# Substitutions in a minibinder against a helix-turn-helix type 11 domain-containing protein

The target was a helix-turn-helix type 11 domain-containing protein from Candidatus Woesearchaeota.

Target sequence: MDTEAFLRTDVDGFLELVRTQKKISVPDAAKALGISQKTIQAWTDFLVEENILGIEYKFTTPFVFLIAGSEEKLDMPHLGFESKEEFYAKAKKRGLSQSQIKLLWLKYLNINKSAMKSVFFNKAKERGIDSNKADELWQQYIRYLEADEK

Starting minibinder sequence: SEEEEFREGLLLLMAELGFGADPNDPNLPKKVVAAIKRQKIASRERRRRLLAALAEEFGLSPEQYEEARRGID

The two are predicted to dock like this:
Amino acid sequence: MDTEAFLRTDVDGFLELVRTQKKISVPDAAKALGISQKTIQAWTDFLVEENILGIEYKFTTPFVFLIAGSEEKLDMPHLGFESKEEFYAKAKKRGLSQSQIKLLWLKYLNINKSAMKSVFFNKAKERGIDSNKADELWQQYIRYLEADEK
Amino acid sequence: SEEEEFREGLLLLMAELGFGADPNDPNLPKKVVAAIKRQKIASRERRRRLLAALAEEFGLSPEQYEEARRGID
């Protein structure tokens, strides 16, 4: 377990590689990380579906890059946020491990947390929940979102 | 109080469902049912009350509401 954690190149390493290279092919990412192309492709499929990565094909070779426009989407009314259960279910279908899913879920939360909080407090106000109680509920909700699935 | 617990539970359900769910989502009734069931509420009356409030919040069609109502009964 500890040895596996120290030696395992995780999806976090993949995302960091993509960030530093700005754009990299799936085969080159697999070579750089010592991870199979099948695994990198599975991660890519999920991350593209969740709008964390973009993908561009040059001939038959997929190249990936981080979605820079997430901040530009702040003004787009995305009326819903993906549920924790739905996110986890999709990631499991793509063959991701529990630790990988937790990492990506936390990144998804970091991208969306500010918008989620704003909506949460507005809805609390509409329902007559005072601001102190709304803060308590938000902290309870965030703890739920960040907790391990067990 | 019971009324405060209802409002608080409703807020958390709305958050779990992502606030302002896509009204054209064909799976919206099933998502609402699943969210209410995760609360493990024994009282059918309380489940139906939460559903009615969520239906109003998300603008469920009569058909969507009836599908969800059957799913929580």

All structures and binding outcomes described here were predicted computationally, and none was measured in an experiment.

Round 1. L11E and E16F, both in binder helix 1, scored far below the starting design, which remained the template. L11 had rested among target residues F120, K123, A124 and I129, while E16 only grazed the target's S83, Y141 and Y144. The variant could not be placed reliably on the target. Burying a carboxylate in the largely nonpolar surroundings of L11 was a likely cost, although the two substitutions were not separated.

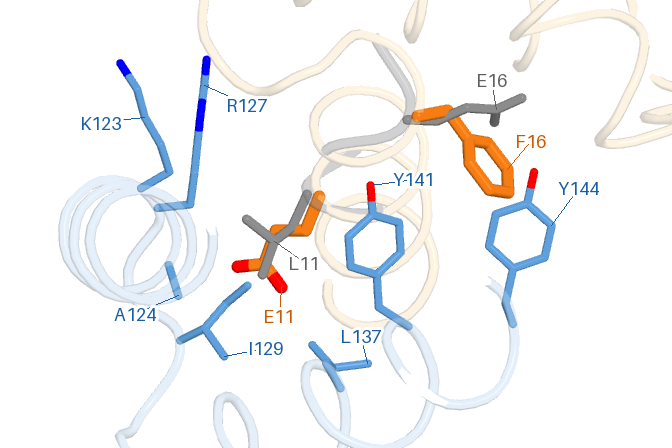
L11E and E16F overlaid on the template's pose near target K123, A124, I129, Y141 and Y144, with old side chains gray, new ones orange and target residues blue. Each close-up shows one of several predicted models, with close polar atoms joined by dashes; the text goes by what most predictions agree on, which may be fewer bonds.

Round 2. Pairing R38L in helix 2 with E57A in helix 3 gave a design that scored far below the template and had no dependable binding mode. R38 had formed a salt bridge with target E85, and E57 had bridged to target K123 and R127. Neither nonpolar replacement could supply such charge pairing, which may explain the drop.

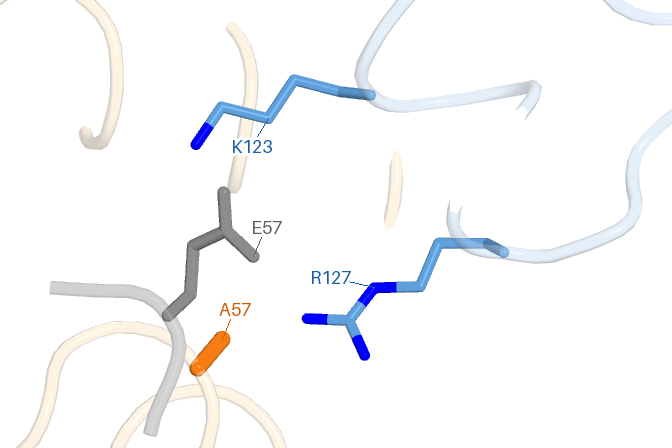
E57A beside target K123 and R127.

Round 3. With L12A in helix 1 and F19W in the following loop, the design scored far below the template. L12 had lain against target F120, and F19 against target V119, F120 and K123. The variant's position was uncertain, leaving open whether the smaller alanine or the bulkier tryptophan was responsible.

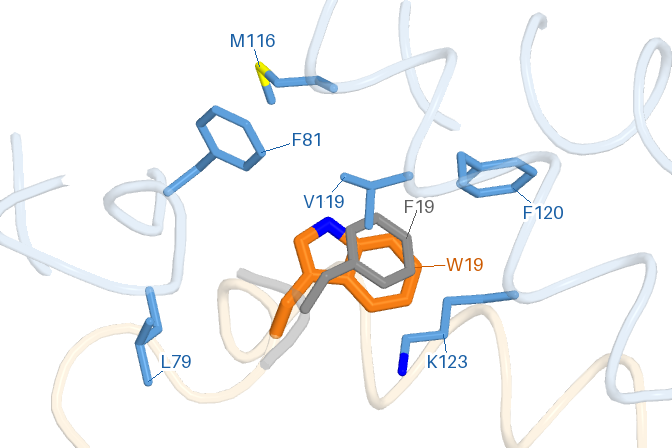
F19W with target F81, M116, V119, F120 and K123.

Round 4. The F19Y and E57R variant scored far below the template, and no convincing complex emerged. Tyrosine added a hydroxyl to a ring that had met target V119, F120 and K123. Arginine reversed a charge that had complemented target K123 and R127, so repulsion was a plausible contributor.

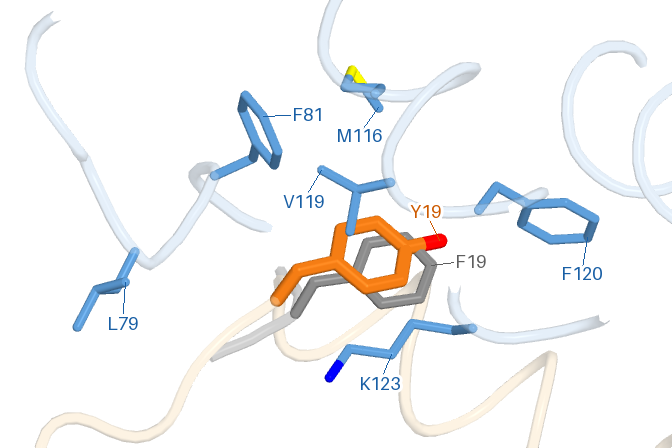
F19Y superimposed on the template's pose near target V119, F120 and K123.

Round 5. E8D in helix 1, combined with F19W, scored above the template and replaced it. The shorter D8 kept the salt bridge to target K133 and the contact with target L137, while W19 covered the same three residues as F19. Binder E16 gained contact with target Y144. Binder R7 lost its hydrogen bond to the backbone of target R127, binder L10 lost its packing there, and binder E57 no longer sat near the like-charged target E126. The larger ring or the reduced repulsion may have helped. Because tryptophan was tolerated here, L12A became the likelier cause of the loss in round 3.

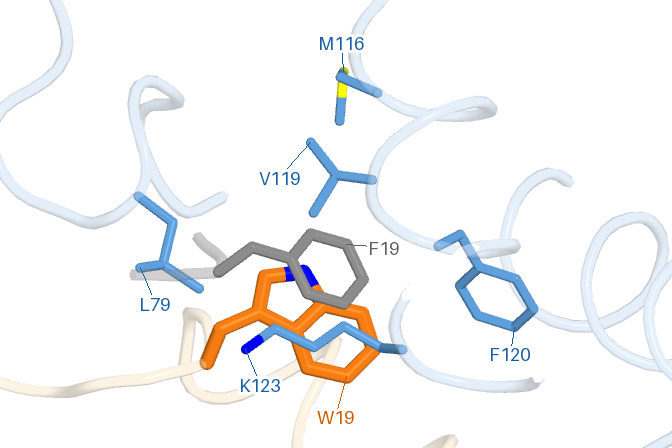
F19W among target L79, M116, V119, F120 and K123.

Round 6. Adding L11F and the loop substitution G20E produced a new template that scored above the previous one. F11 retained the leucine's contacts with target F120, K123, A124 and I129 and also reached R127 and L137. Position 20 made no lasting target contact as either residue. Elsewhere, binder D8 settled against target K133, while binder L12 and W19 lost contact with target F120 and V119, respectively. The phenyl ring probably filled its pocket more completely, though an indirect effect of G20E could not be excluded.

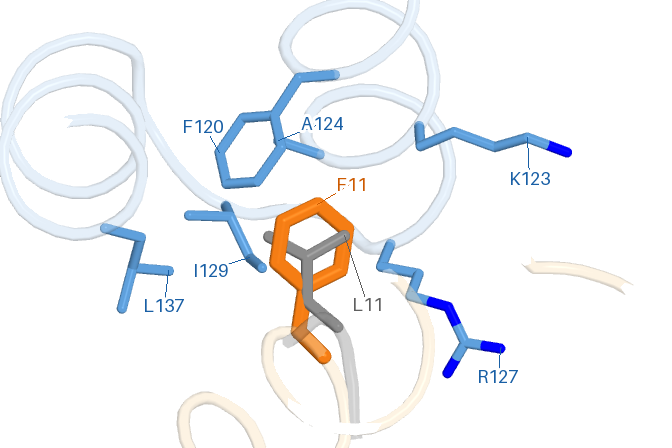
L11F surrounded by target F120, K123, A124, R127, I129 and L137.

Round 7. M14D and E16H, both in helix 1, scored far below the template. M14 had leaned on target R127, and E16 on target Y141 and Y144, but the variant had no well-defined placement. Although aspartate can pair with arginine, it lacks methionine's nonpolar reach and is less suited to a helix. Histidine may also have fitted poorly beside the tyrosines.

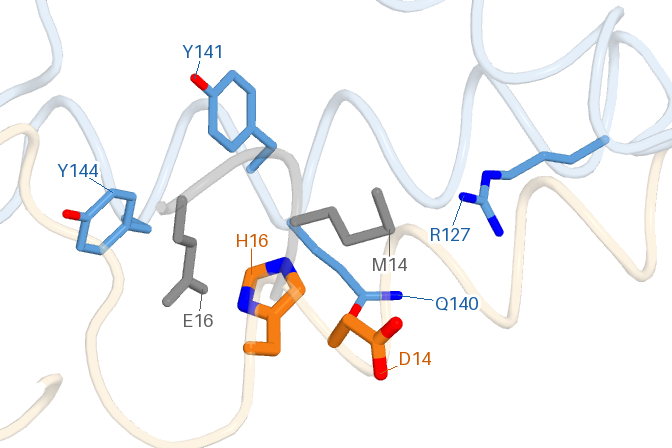
M14D and E16H laid onto the template's pose with target R127, Q140, Y141 and Y144.

Round 8. The design carrying F11W and M14L scored far below the template and yielded no trustworthy interface. Tryptophan may have been too large for the pocket that held F11, and branched leucine may not have reproduced the flexible methionine's fit against target R127.

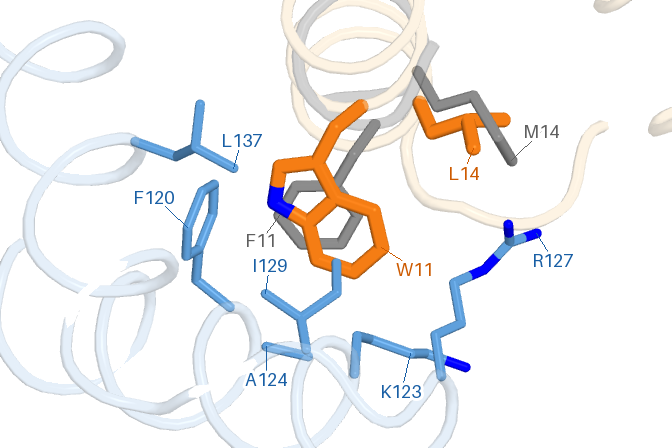
F11W and M14L near target F120, K123, A124, R127, I129 and L137.

Round 9. D8E and F11L restored two starting residues, and the result scored below the template. E8 made the same contacts as D8, whereas L11 fell short of target R127 and L137. Binder L12 shifted from target Q140 and Y141 to F120, binder W19 regained target V119, and binder R7 lost target I129. Together with round 6, this pointed to a preference for phenylalanine over leucine at position 11, although neither round changed it alone.

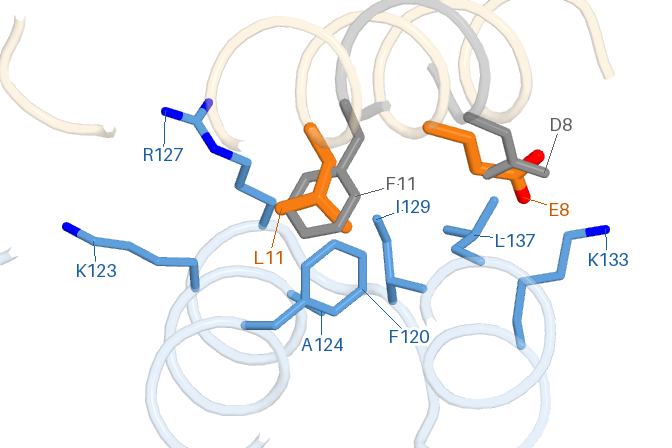
F11L and D8E with target F120, R127, I129, K133 and L137.

Round 10. E16W together with W19A scored far below the template, with no reliable bound arrangement. Alanine removed the ring that had lain on target F120 and K123, probably leaving that surface uncovered. The new tryptophan at position 16 could also have crowded target Y141 and Y144.

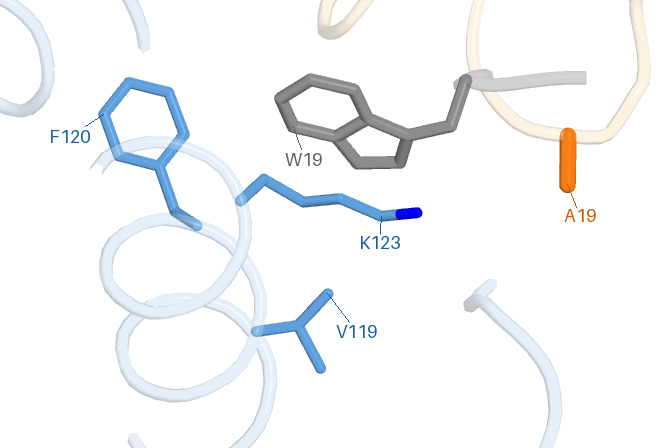
W19A overlaid on the template's pose beside target V119, F120 and K123.

Round 11. When R7T and F11R were introduced in helix 1, the design scored far below the template and could not be positioned with confidence. Both R7 and F11 had touched target I129. Arginine at position 11 would have brought positive charge into a pocket flanked by target K123 and R127. Read alongside round 1, the result suggested that neither charge suited this site.

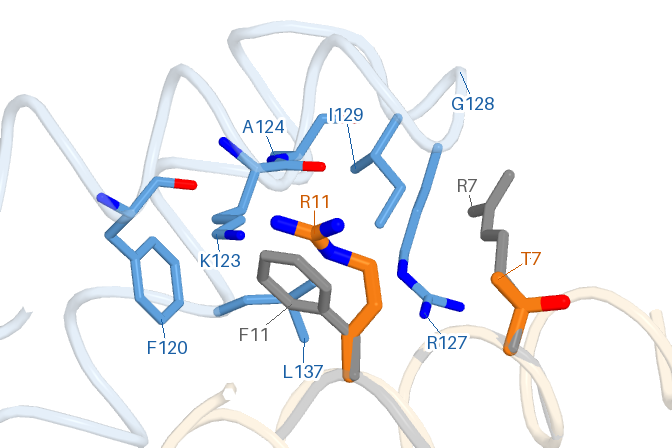
F11R and R7T placed on the template's pose near target F120, K123, R127, G128 and I129.

Round 12. The helix 1 pair L10Q and F11L scored far below the template, and its binding mode was unresolved. L10 had only brushed target R127, yet the loss exceeded that seen with F11L in round 9. The contacts did not explain the difference.

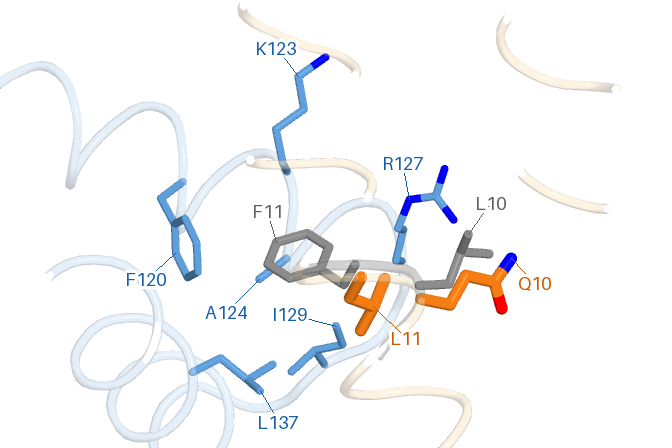
F11L and L10Q superimposed on the template's pose with target F120, K123, R127, I129 and L137.

Round 13. Combining D8Y with E57Q gave a variant that scored far below the template and lacked a credible complex. D8 had paired with target K133, and E57 with target R127. Both charges were removed at once, and the outcome was consistent with a need for acidic partners opposite these basic residues.

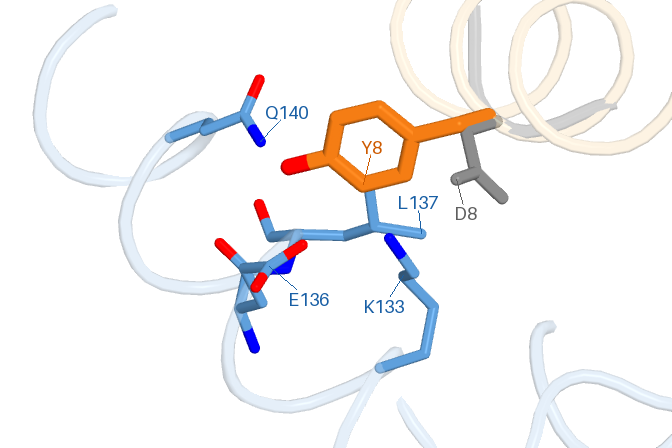
D8Y laid onto the template's pose near target K133, E136, L137 and Q140.

Round 14. K30R and Q39K, both in helix 2, scored above the template and were carried forward. K30 had made no persistent target contact, but R30 formed a salt bridge with target E85, perhaps because arginine reaches farther and offers a broader charged group. Position 39 had no steady partner on the target before or after. The new bridge was the likelier source of the gain, though it was not tested alone.

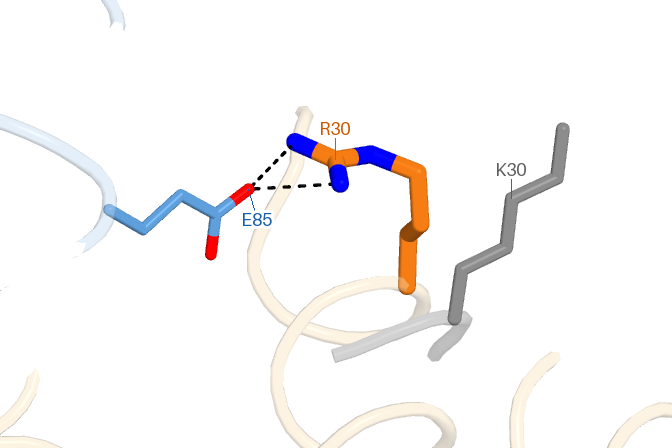
K30R beside target E85.

Round 15. With F11Y and the helix 2 substitution K31L, the design scored far below the template. Y11 kept all the phenylalanine's contacts and added hydrogen bonds to the backbone of target F120 and A124. L31 still touched target E85 but lacked the lysine's salt bridge to target E86. Binder D25 now lay close to that same acidic E86, while binder R38 gained a bridge to target E85. The lost charge pair, the new repulsion or the cost of burying a hydroxyl may have outweighed the added bonds.

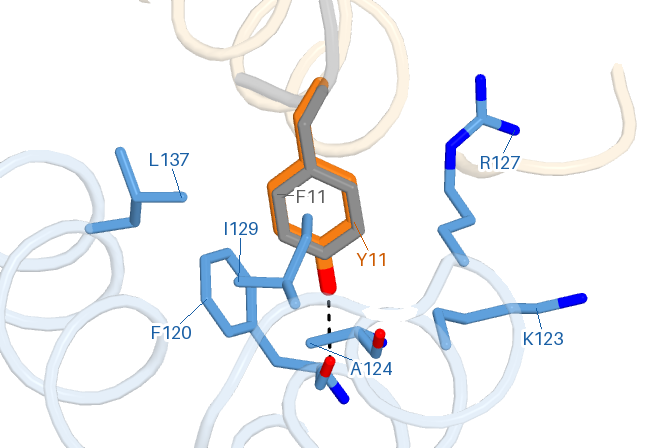
F11Y among target F120, K123, A124, R127, I129 and L137.

Round 16. A15S and E16K in helix 1 scored far below the template. S15 kept the alanine's contacts with target F120 and Y141, including the hydrogen bond from its backbone to Y141, and K16 still lay against target Y141 and Y144. Binder K31 lost its packing against target E85, as did binder R38 against target Y144. These modest changes did not account for so large a drop. A polar group in a snug aromatic site, or the charge reversal, may have contributed.

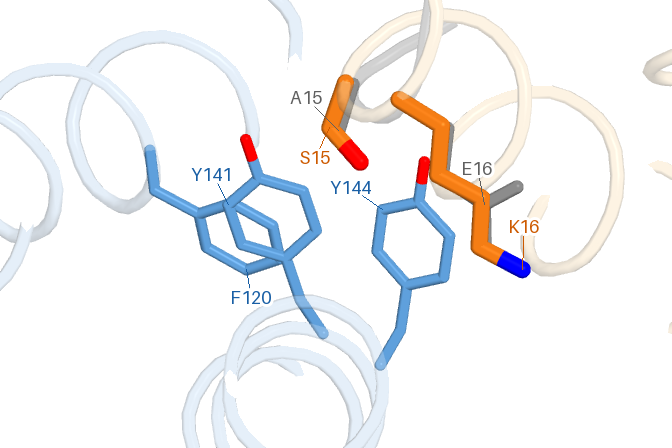
A15S and E16K with target F120, Y141 and Y144.

The best design was the template from round 14, carrying E8D, L11F, F19W, G20E, K30R and Q39K. It scored far above the starting design, and its interface was predicted with confidence.

Final sequence: SEEEEFRDGLFLLMAELGWEADPNDPNLPRKVVAAIKRKKIASRERRRRLLAALAEEFGLSPEQYEEARRGID

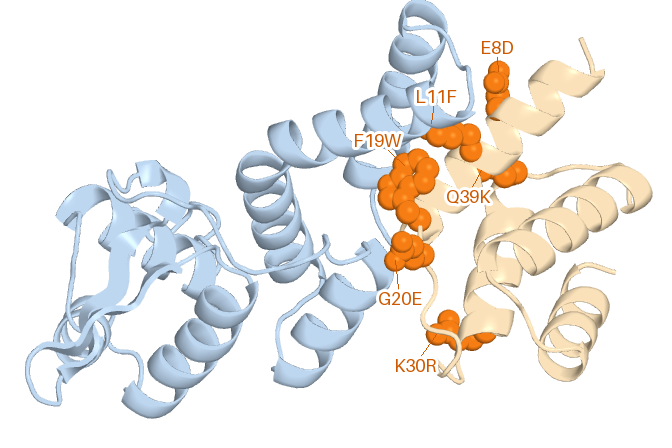
The final complex, with the target pale blue, the binder pale orange and side chains that differ from the start shown as orange spheres.

Overall, the predictions favored a nonpolar face on binder helix 1 and the adjoining loop, bordered by complementary charges. Phenylalanine fared best at position 11, in the pocket formed by target F120, K123, A124, R127, I129 and L137. Binder L12, the small A15 and the aromatic W19 covered target F120 and its neighbors, while M14 met target R127 and E16 met target Y141 and Y144. Around this core, the predictions favored acidic residues at binder positions 8 and 57, opposite target K133 and R127, and basic residues at 30 and 31, opposite target E85 and E86.

Because substitutions were always paired, the cautions for single positions remained inferences. The predictions argued against a charge or a side chain larger than phenylalanine at position 11, against trimming 12 or 19 to alanine, against disturbing positions 14 to 16, and against removing or reversing the charges that formed the surrounding salt bridges.